User: The target is the molybdopterin synthase sulfur carrier subunit from Cellulomonas: MTTTPSHTTGTPPVTAADVPVTTVRYFAAAAEAAGVDTEQVPVPVGATVGTLLDALAARHGTALQDVAARCALLVDGVLHRNRDEPLGTPSRVDVLPPFAGG

The starting design is a 72-residue minibinder: NPLGLQELIELFAPNVRATARLPTIANIDRRAAEMFRLFDRAKATASPRALESIEFLEAWYRDFVRHLKANQ

A model of the two together, with the target as the first chain:
């Protein structure tokens, strides 16, 4: 009689509702590549600059992939440049690619 | 009139988009002067960490304006 269903305690599915959501704003070439200026993006706990950029590229295809490699992020206004930097659980991320020349 | 980093960031995105739509170099220059004054106000009370972000945004905006004017 150990057949108590473990369906509720053993293997609950992970859903998007369990992952924090961040507002992502894109600028210039990043906005052109993404096709939107602003969107809501799930950002899991433990995400870094690099994992977010990779997820955004996966979301929007190779056009953004090429641009994202050169972008800086403002994570709730704080500049992040290195891919290994943790994001925490930000409310907003701004994606700023460089301009050619400069 | 001090301006906090978060207030600057809220103004930054719509100002960038508005600047991109301006039809003449004179209009772009006028908008940019207004935006650079906002950067100056934000720097006045910035912590060192906030200053790093503000200076990055200012350099970015300067390059953006140069790009727009070159493509008129």
């Amino acid at each position: 009689m150990t057949t108590t269903p473990s369906h509720t305690t053993g293997t609950p599915p992970v859903t998007a509702a369990d992952v924090p959501v961040t507002t992502v704003r894109y600028f210039a070439a990043a906005a052109e590549a993404a096709g939107v200026d602003t969107e809501q993006v799930p950002v899991p706990v433990g995400a870094t600059v690099g994992t977010l950029l990779d997820a955004l590229a996966a979301r929007h295809g190779t056009a953004l992939q090429d641009v994202a490699a050169r972008c800086a992020l403002l994570v709730d206004g704080v500049l992040h440049r290195n891919r290994d930097e943790p994001l925490g659980t930000p409310s907003r991320v701004d994606v700023l690619p460089p301009f050619a020349g400069g | 009139n001090p301006l906090g980093l978060q207030e600057l960031i809220e103004l930054f995105a719509p100002n960038v988009r508005a600047t991109a739509r301006l039809p003449t170099i004179a209009n772009i220059d006028r908008r940019a002067a207004e935006m650079f004054r906002l950067f100056d106000r934000a720097k006045a009370t910035a912590s060192p960490r906030a200053l790093e972000s503000i200076e990055f945004l200012e350099a970015w905006y300067r390059d953006f304006v140069r790009h727009l004017k070159a493509n008129q």

Where does it sit?

Expert: Binder helix 1 lies against target R25, F27 and G77, while helix 3 covers a hydrophobic surface including target L74, L79, L96 and F99. All structures and binding effects here are computed, not measured. Each mutant is built on and compared with the best design so far, called the reference. Residues belong to the binder unless marked as the target's.

User: V65, in helix 3, has no stable target contact. I claim V65A makes a better binder. Do you agree?

Expert: I agree, it is predicted to bind better, and it becomes the reference. A65 makes no stable contact either, and I9 loses its backbone hydrogen bond to target R25, so the contacts don't explain the gain.

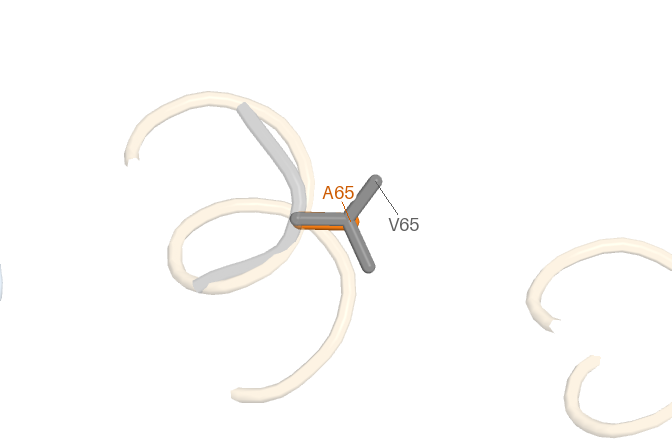
V65A, with the old side chain gray and the new orange; target residues, blue in close-ups, are too distant to appear. These views use one predicted model apiece and draw its polar contacts as dashes; a bond that most other predictions lack is treated as absent in the text.

User: In helix 3, R49 touches target V78 and hydrogen-bonds to target L79's backbone, while L57 meets target L74. Does R49H with L57F improve recognition?

Expert: No, predicted recognition worsens greatly. F57 reaches target L74 and L96, but H49 disengages and Q6 loses a hydrogen bond. Either substitution could be responsible.

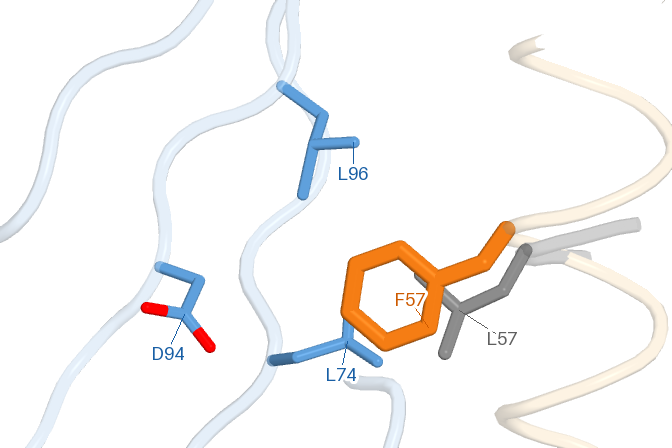
L57F beside target L74, D94 and L96.

User: F56 nestles among target A72, L79, R81 and L96, and H67 rests on target F99. What is your verdict on F56M with H67F?

Expert: Unfavourable; predicted binding drops sharply, with no reliable placement for the binder. Losing the well-surrounded F56 ring is a plausible cause, though not isolated here.

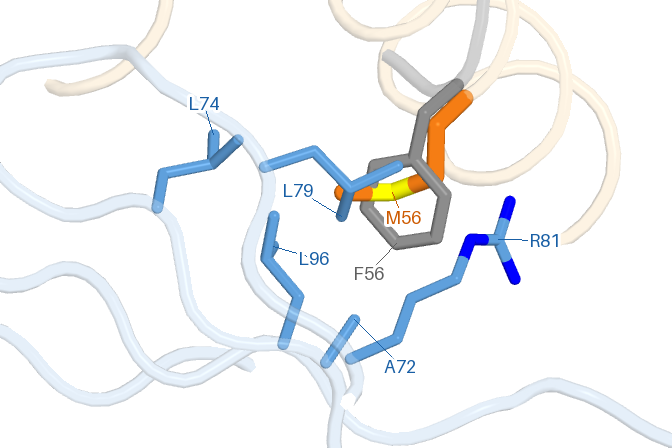
F56M among target A72, L74, L79, R81 and L96.

User: In helix 1, L5 touches target G77, and A13 touches target R25 and F27. Should L5S with A13F strengthen or weaken binding?

Expert: The pair is predicted to weaken it. S5 hydrogen-bonds to target G77's backbone, but S53 stops doing so, and F13 finds no lasting partner. Phenylalanine may be too bulky there, shifting the binder.

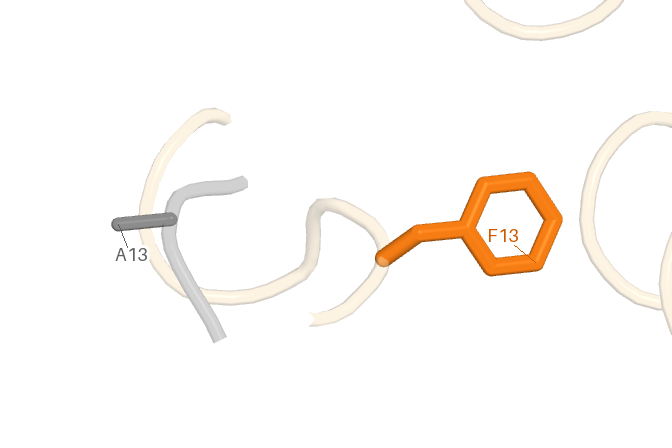
A13F, with the old binder overlaid on the new pose and no target residue near enough to draw.

User: R49 contacts target V78 and L79, and F56 the patch around target L96. I claim R49S with F56W beats the reference.

Expert: I disagree; it is predicted to bind far worse. S49 disengages, W56 keeps the hydrophobic partners but loses target R81, and E52 leaves target L79. Packing along this edge probably suffers.

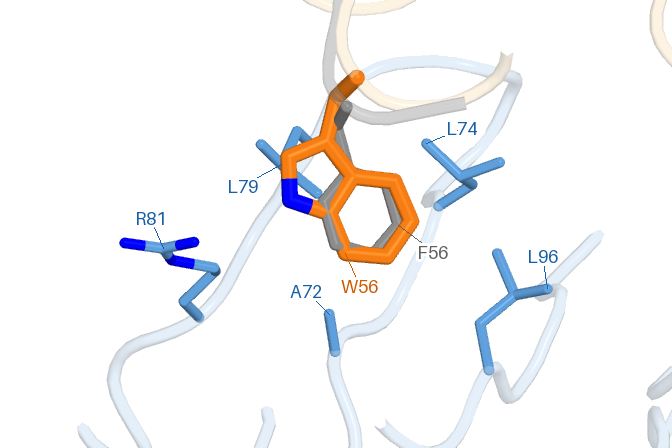
F56W among target A72, L74, L79, R81 and L96.

User: F12 touches target F27 and L96, A13 target R25 and F27, L57 target L74, and H67 target F99. Do F12A, A13G, L57D and H67E together improve recognition?

Expert: No, modelled recognition is much worse, and no convincing complex forms. Trimming hydrophobic side chains and setting acids against a nonpolar surface could both hurt.

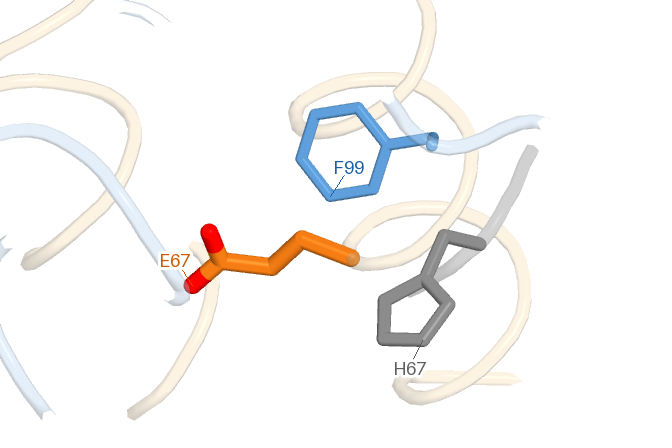
H67E near target F99, overlaid on the reference pose.

User: E10 forms a salt bridge with target R92, and E52 leans on target L79. How do you judge E10N with E52D?

Expert: Unfavourably; computed binding goes down. N10 only hydrogen-bonds to target R92, and D52 just grazes target L79 and R81. Lost charge pairing or shorter reach may explain it.

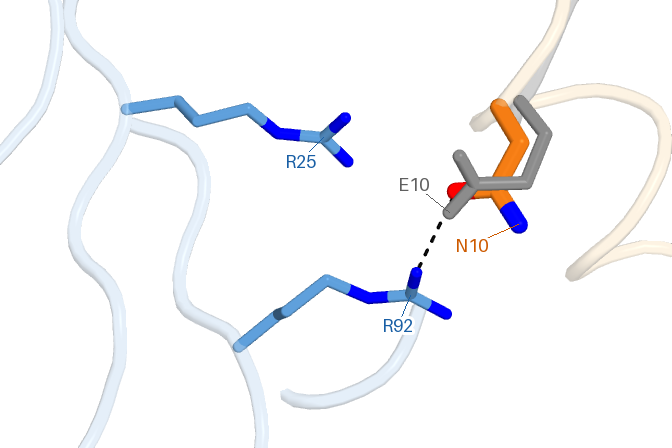
E10N beside target R25 and R92.

User: I9 touches target G77, A13 target R25 and F27, and F56 its hydrophobic patch, while R17 pairs with target D37. Do I9M, A13V, R17I and F56Y together strengthen or weaken binding?

Expert: They are predicted to weaken it. M9 reaches target L74 and D94, and V13 keeps alanine's partners, but I17 loses the salt bridge and Y56 loses target R81. The blame can't be assigned to one substitution.

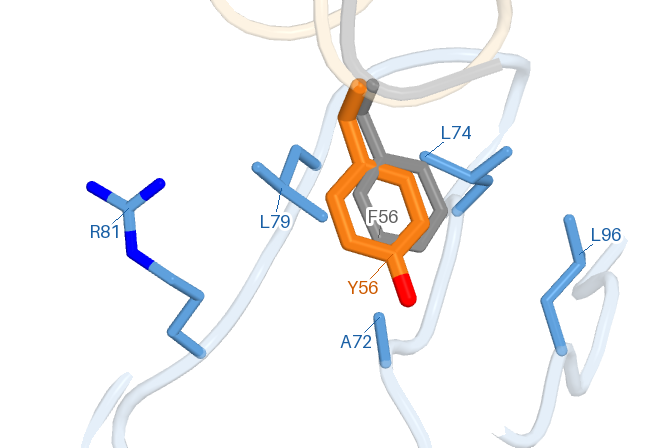
F56Y among target A72, L74, L79, R81 and L96.

User: Take F56 alone, against target A72, L79, R81 and L96. I claim F56E is a better binder.

Expert: I disagree; predicted binding is far worse, with no dependable pose. This largely nonpolar patch probably suits a phenyl ring much better than a buried charge.

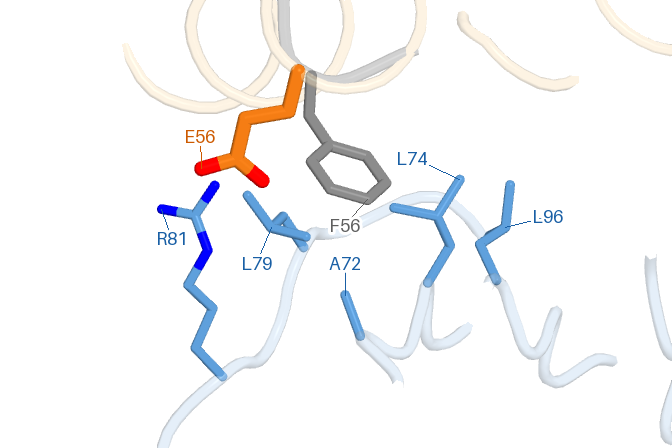
F56E overlaid on the reference pose, with target A72, L74, L79, R81 and L96.

User: I9 lies against target G77. Does I9R improve recognition?

Expert: No, computed recognition worsens sharply, and the binder's position becomes uncertain. A long, charged side chain may fit poorly against this loop.

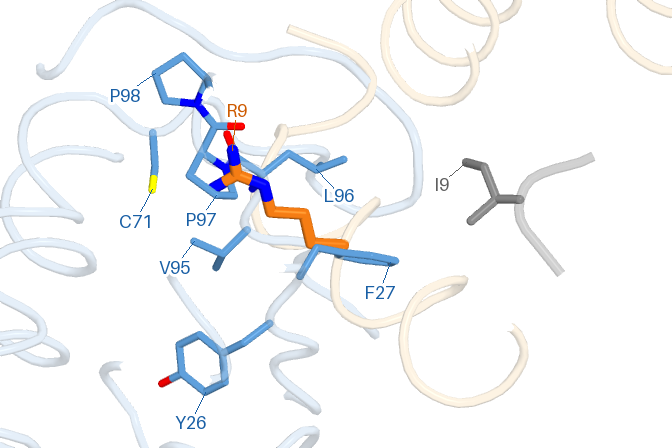
I9R overlaid on the reference pose, with target Y26, F27, C71, V95, L96, P97 and P98.

User: Q6 hydrogen-bonds to target D76's backbone. What is the verdict on Q6R?

Expert: Unfavourable; predicted binding falls. R6 holds no stable contact, and E52 leaves target L79. Arginine apparently cannot exploit the nearby acid.

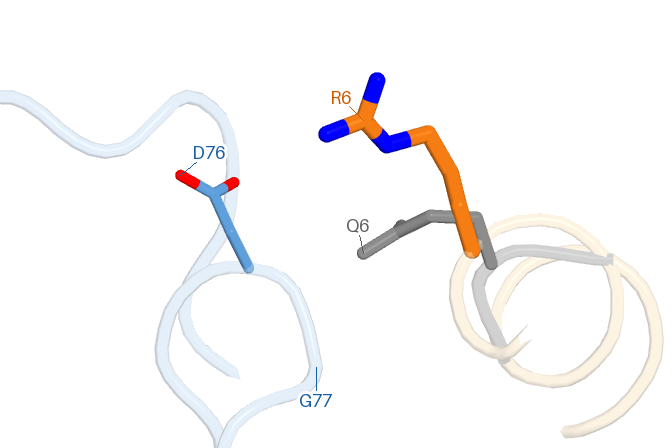
Q6R beside target D76 and G77.

User: I9, E10 and A13 contact target G77, R92, R25 and F27 between them, and F56 covers its patch. Would I9W, E10P, A13L and F56I together strengthen or weaken binding?

Expert: They are predicted to weaken it greatly, leaving no trustworthy pose. Proline may distort helix 1, larger neighbours may crowd it, and isoleucine lacks the F56 ring.

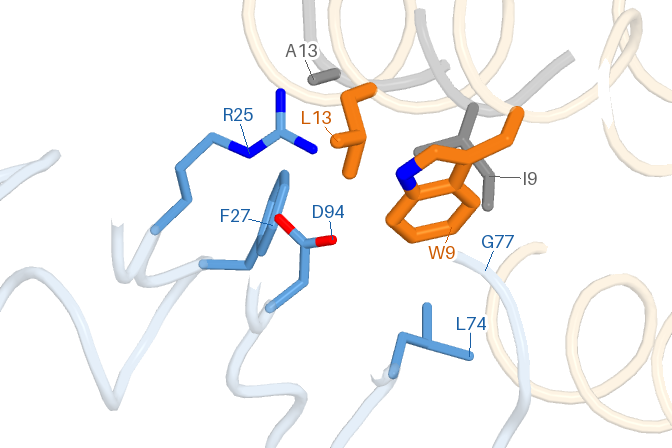
I9W and A13L with target R25, F27, L74, G77 and D94.

User: R31, in helix 2, has no lasting target contact, and H67 rests on target F99. I claim R31H with H67Y binds better.

Expert: The prediction agrees, and this mutant becomes the reference. H31 stays off the interface, while Y67 still meets target F99. Both rings can pack there, so the contacts don't reveal which substitution helps.

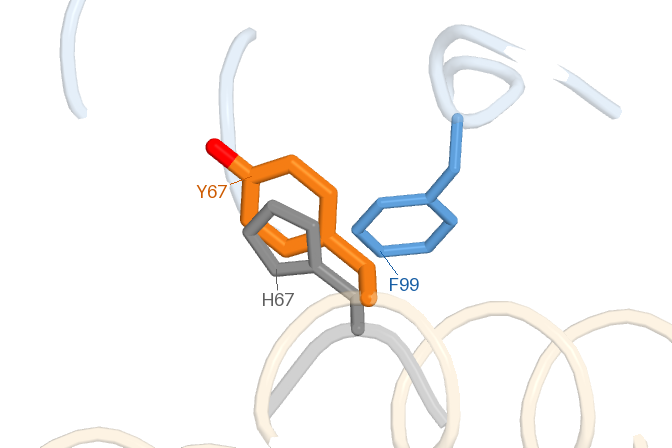
H67Y beside target F99.

User: A13 touches target R25 and F27, R49 target V78, F64 target F99, and N71 nothing consistently. Do A13V, R49E, F64M and N71R together improve recognition?

Expert: Yes, predicted recognition improves, and all four enter the reference. Their partners are unchanged, but R17 trades its salt bridge for hydrogen bonds to target T38 and the backbones of target Y26 and D37. I9 leaves target L74, and F12 leaves target F27. Helix 1 may settle more favourably, though no single substitution can take the credit.

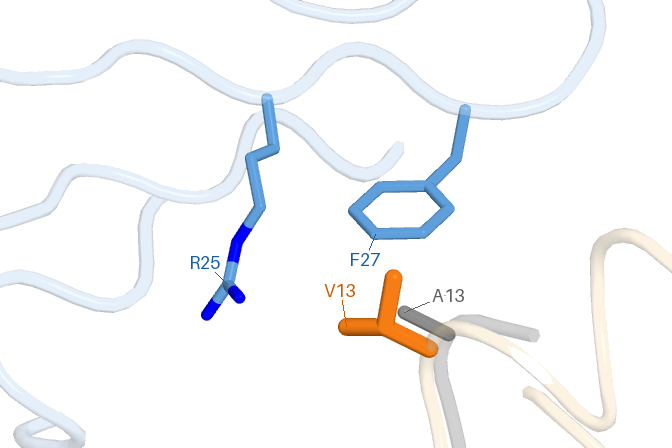
A13V beside target R25 and F27.

User: Q6 now lacks a stable partner, while E52, L57 and Y67 touch target L79, L74 and F99 respectively. How do you rate Q6R, E52A, L57F and Y67Q together?

Expert: Unfavourably; modelled binding falls steeply. F57 adds target L96, but R6, A52 and Q67 hold nothing, and R17 loses its bond to target Y26. Lost packing or crowding by F57 may contribute.

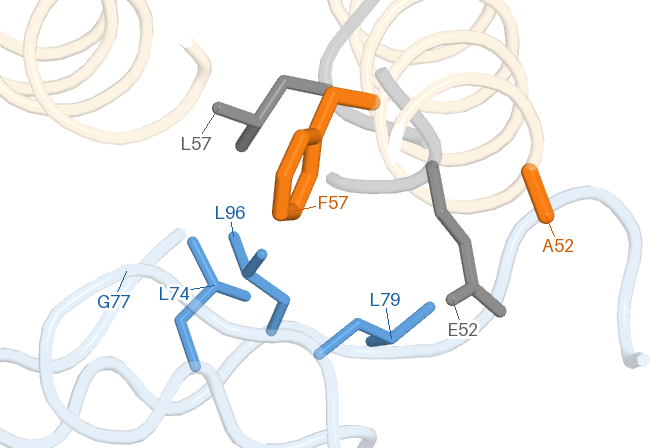
L57F and E52A with target L74, G77, L79 and L96.

User: S53 hydrogen-bonds to the backbones of target G77 and L79. Does S53V strengthen or weaken binding?

Expert: Neither; predicted binding stays about the same, and the reference stands. V53 only brushes target L74, G77 and L79. Serine's bonds may add little net benefit over bonds to water.

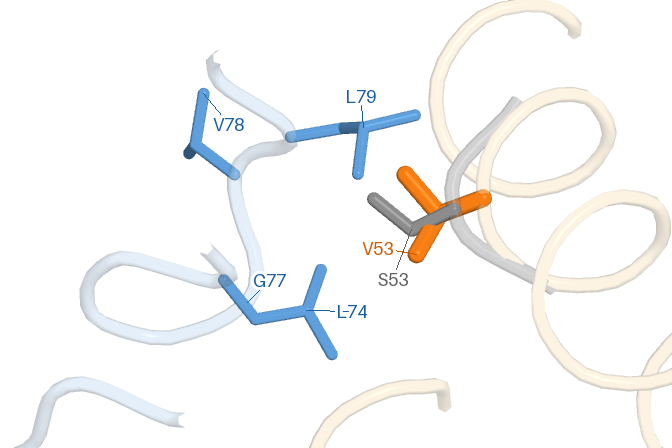
S53V among target L74, G77, V78 and L79.

User: E10 now forms salt bridges with target R25 and R92. I claim E10P beats the reference.

Expert: I disagree; it is expected to bind far worse. P10 engages neither arginine, and because proline lacks a backbone amide hydrogen, it probably disturbs the helix too.

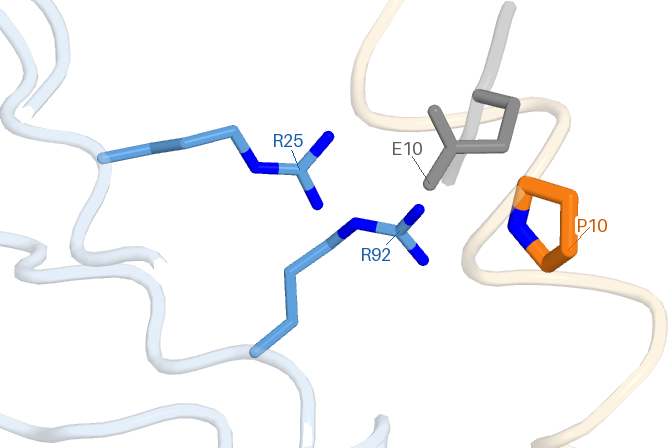
E10P beside target R25 and R92.

User: Neither Q6 nor A26, in helix 2, consistently touches the target. Does Q6L with A26E improve recognition?

Expert: No; predicted recognition is essentially unaffected, so neither is kept. L6 rests on target D76 and E26 stays free, suggesting that this peripheral packing adds little.

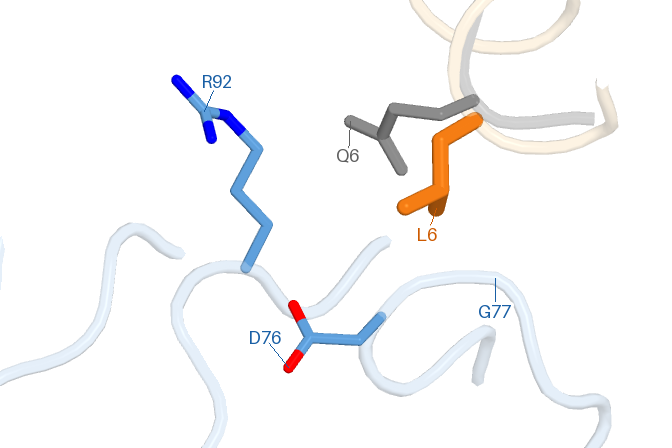
Q6L beside target D76, G77 and R92.

User: S47 sits in a loop without a target partner, and Y67 meets target F99. What is your verdict on S47D with Y67H?

Expert: Neutral; computed binding is flat, and the reference stays. D47 makes no stable contact, and H67 still touches target F99, suggesting either ring serves.

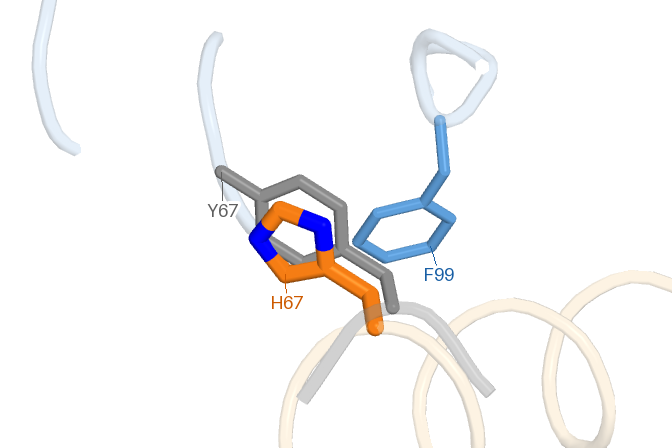
Y67H beside target F99.

User: Which design is best overall?

Expert: The one carrying A13V, R31H, R49E, F64M, V65A, H67Y and N71R, which has a confidently modelled interface and is predicted to bind far better than the start: NPLGLQELIELFVPNVRATARLPTIANIDRHAAEMFRLFDRAKATASPEALESIEFLEAWYRDMARYLKARQ

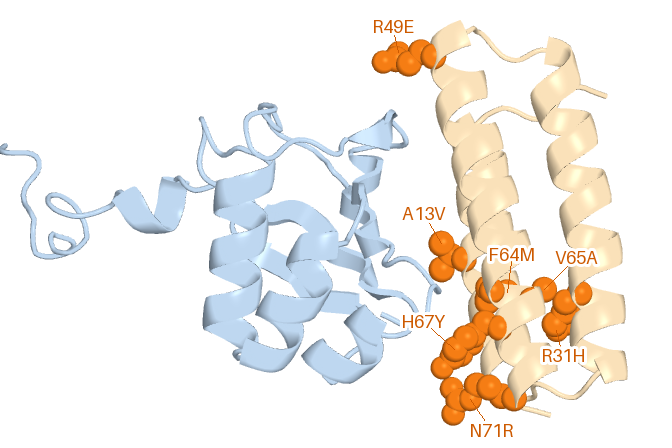
The final complex, with the target pale blue, the binder pale orange and the changed side chains as orange spheres.

User: What does this target want from a binder?

Expert: The predictions favour a hydrophobic face on helix 3: phenylalanine at 56 against target A72, L79 and L96, leucine at 57 against target L74, and tyrosine or histidine at 67 beside M64 on target F99. W60, never varied, spans target F27, L96 and F99. On helix 1, they favour isoleucine at 9, glutamate at 10 for target R25 and R92, a small nonpolar residue at 13, and arginine at 17 near target D37.

They disfavour glutamate at 56, arginine at 6 or 9, and proline at 10. Phenylalanine at 13 or 57 and the other replacements tried at 56 also look risky, although that evidence comes only from combined substitutions.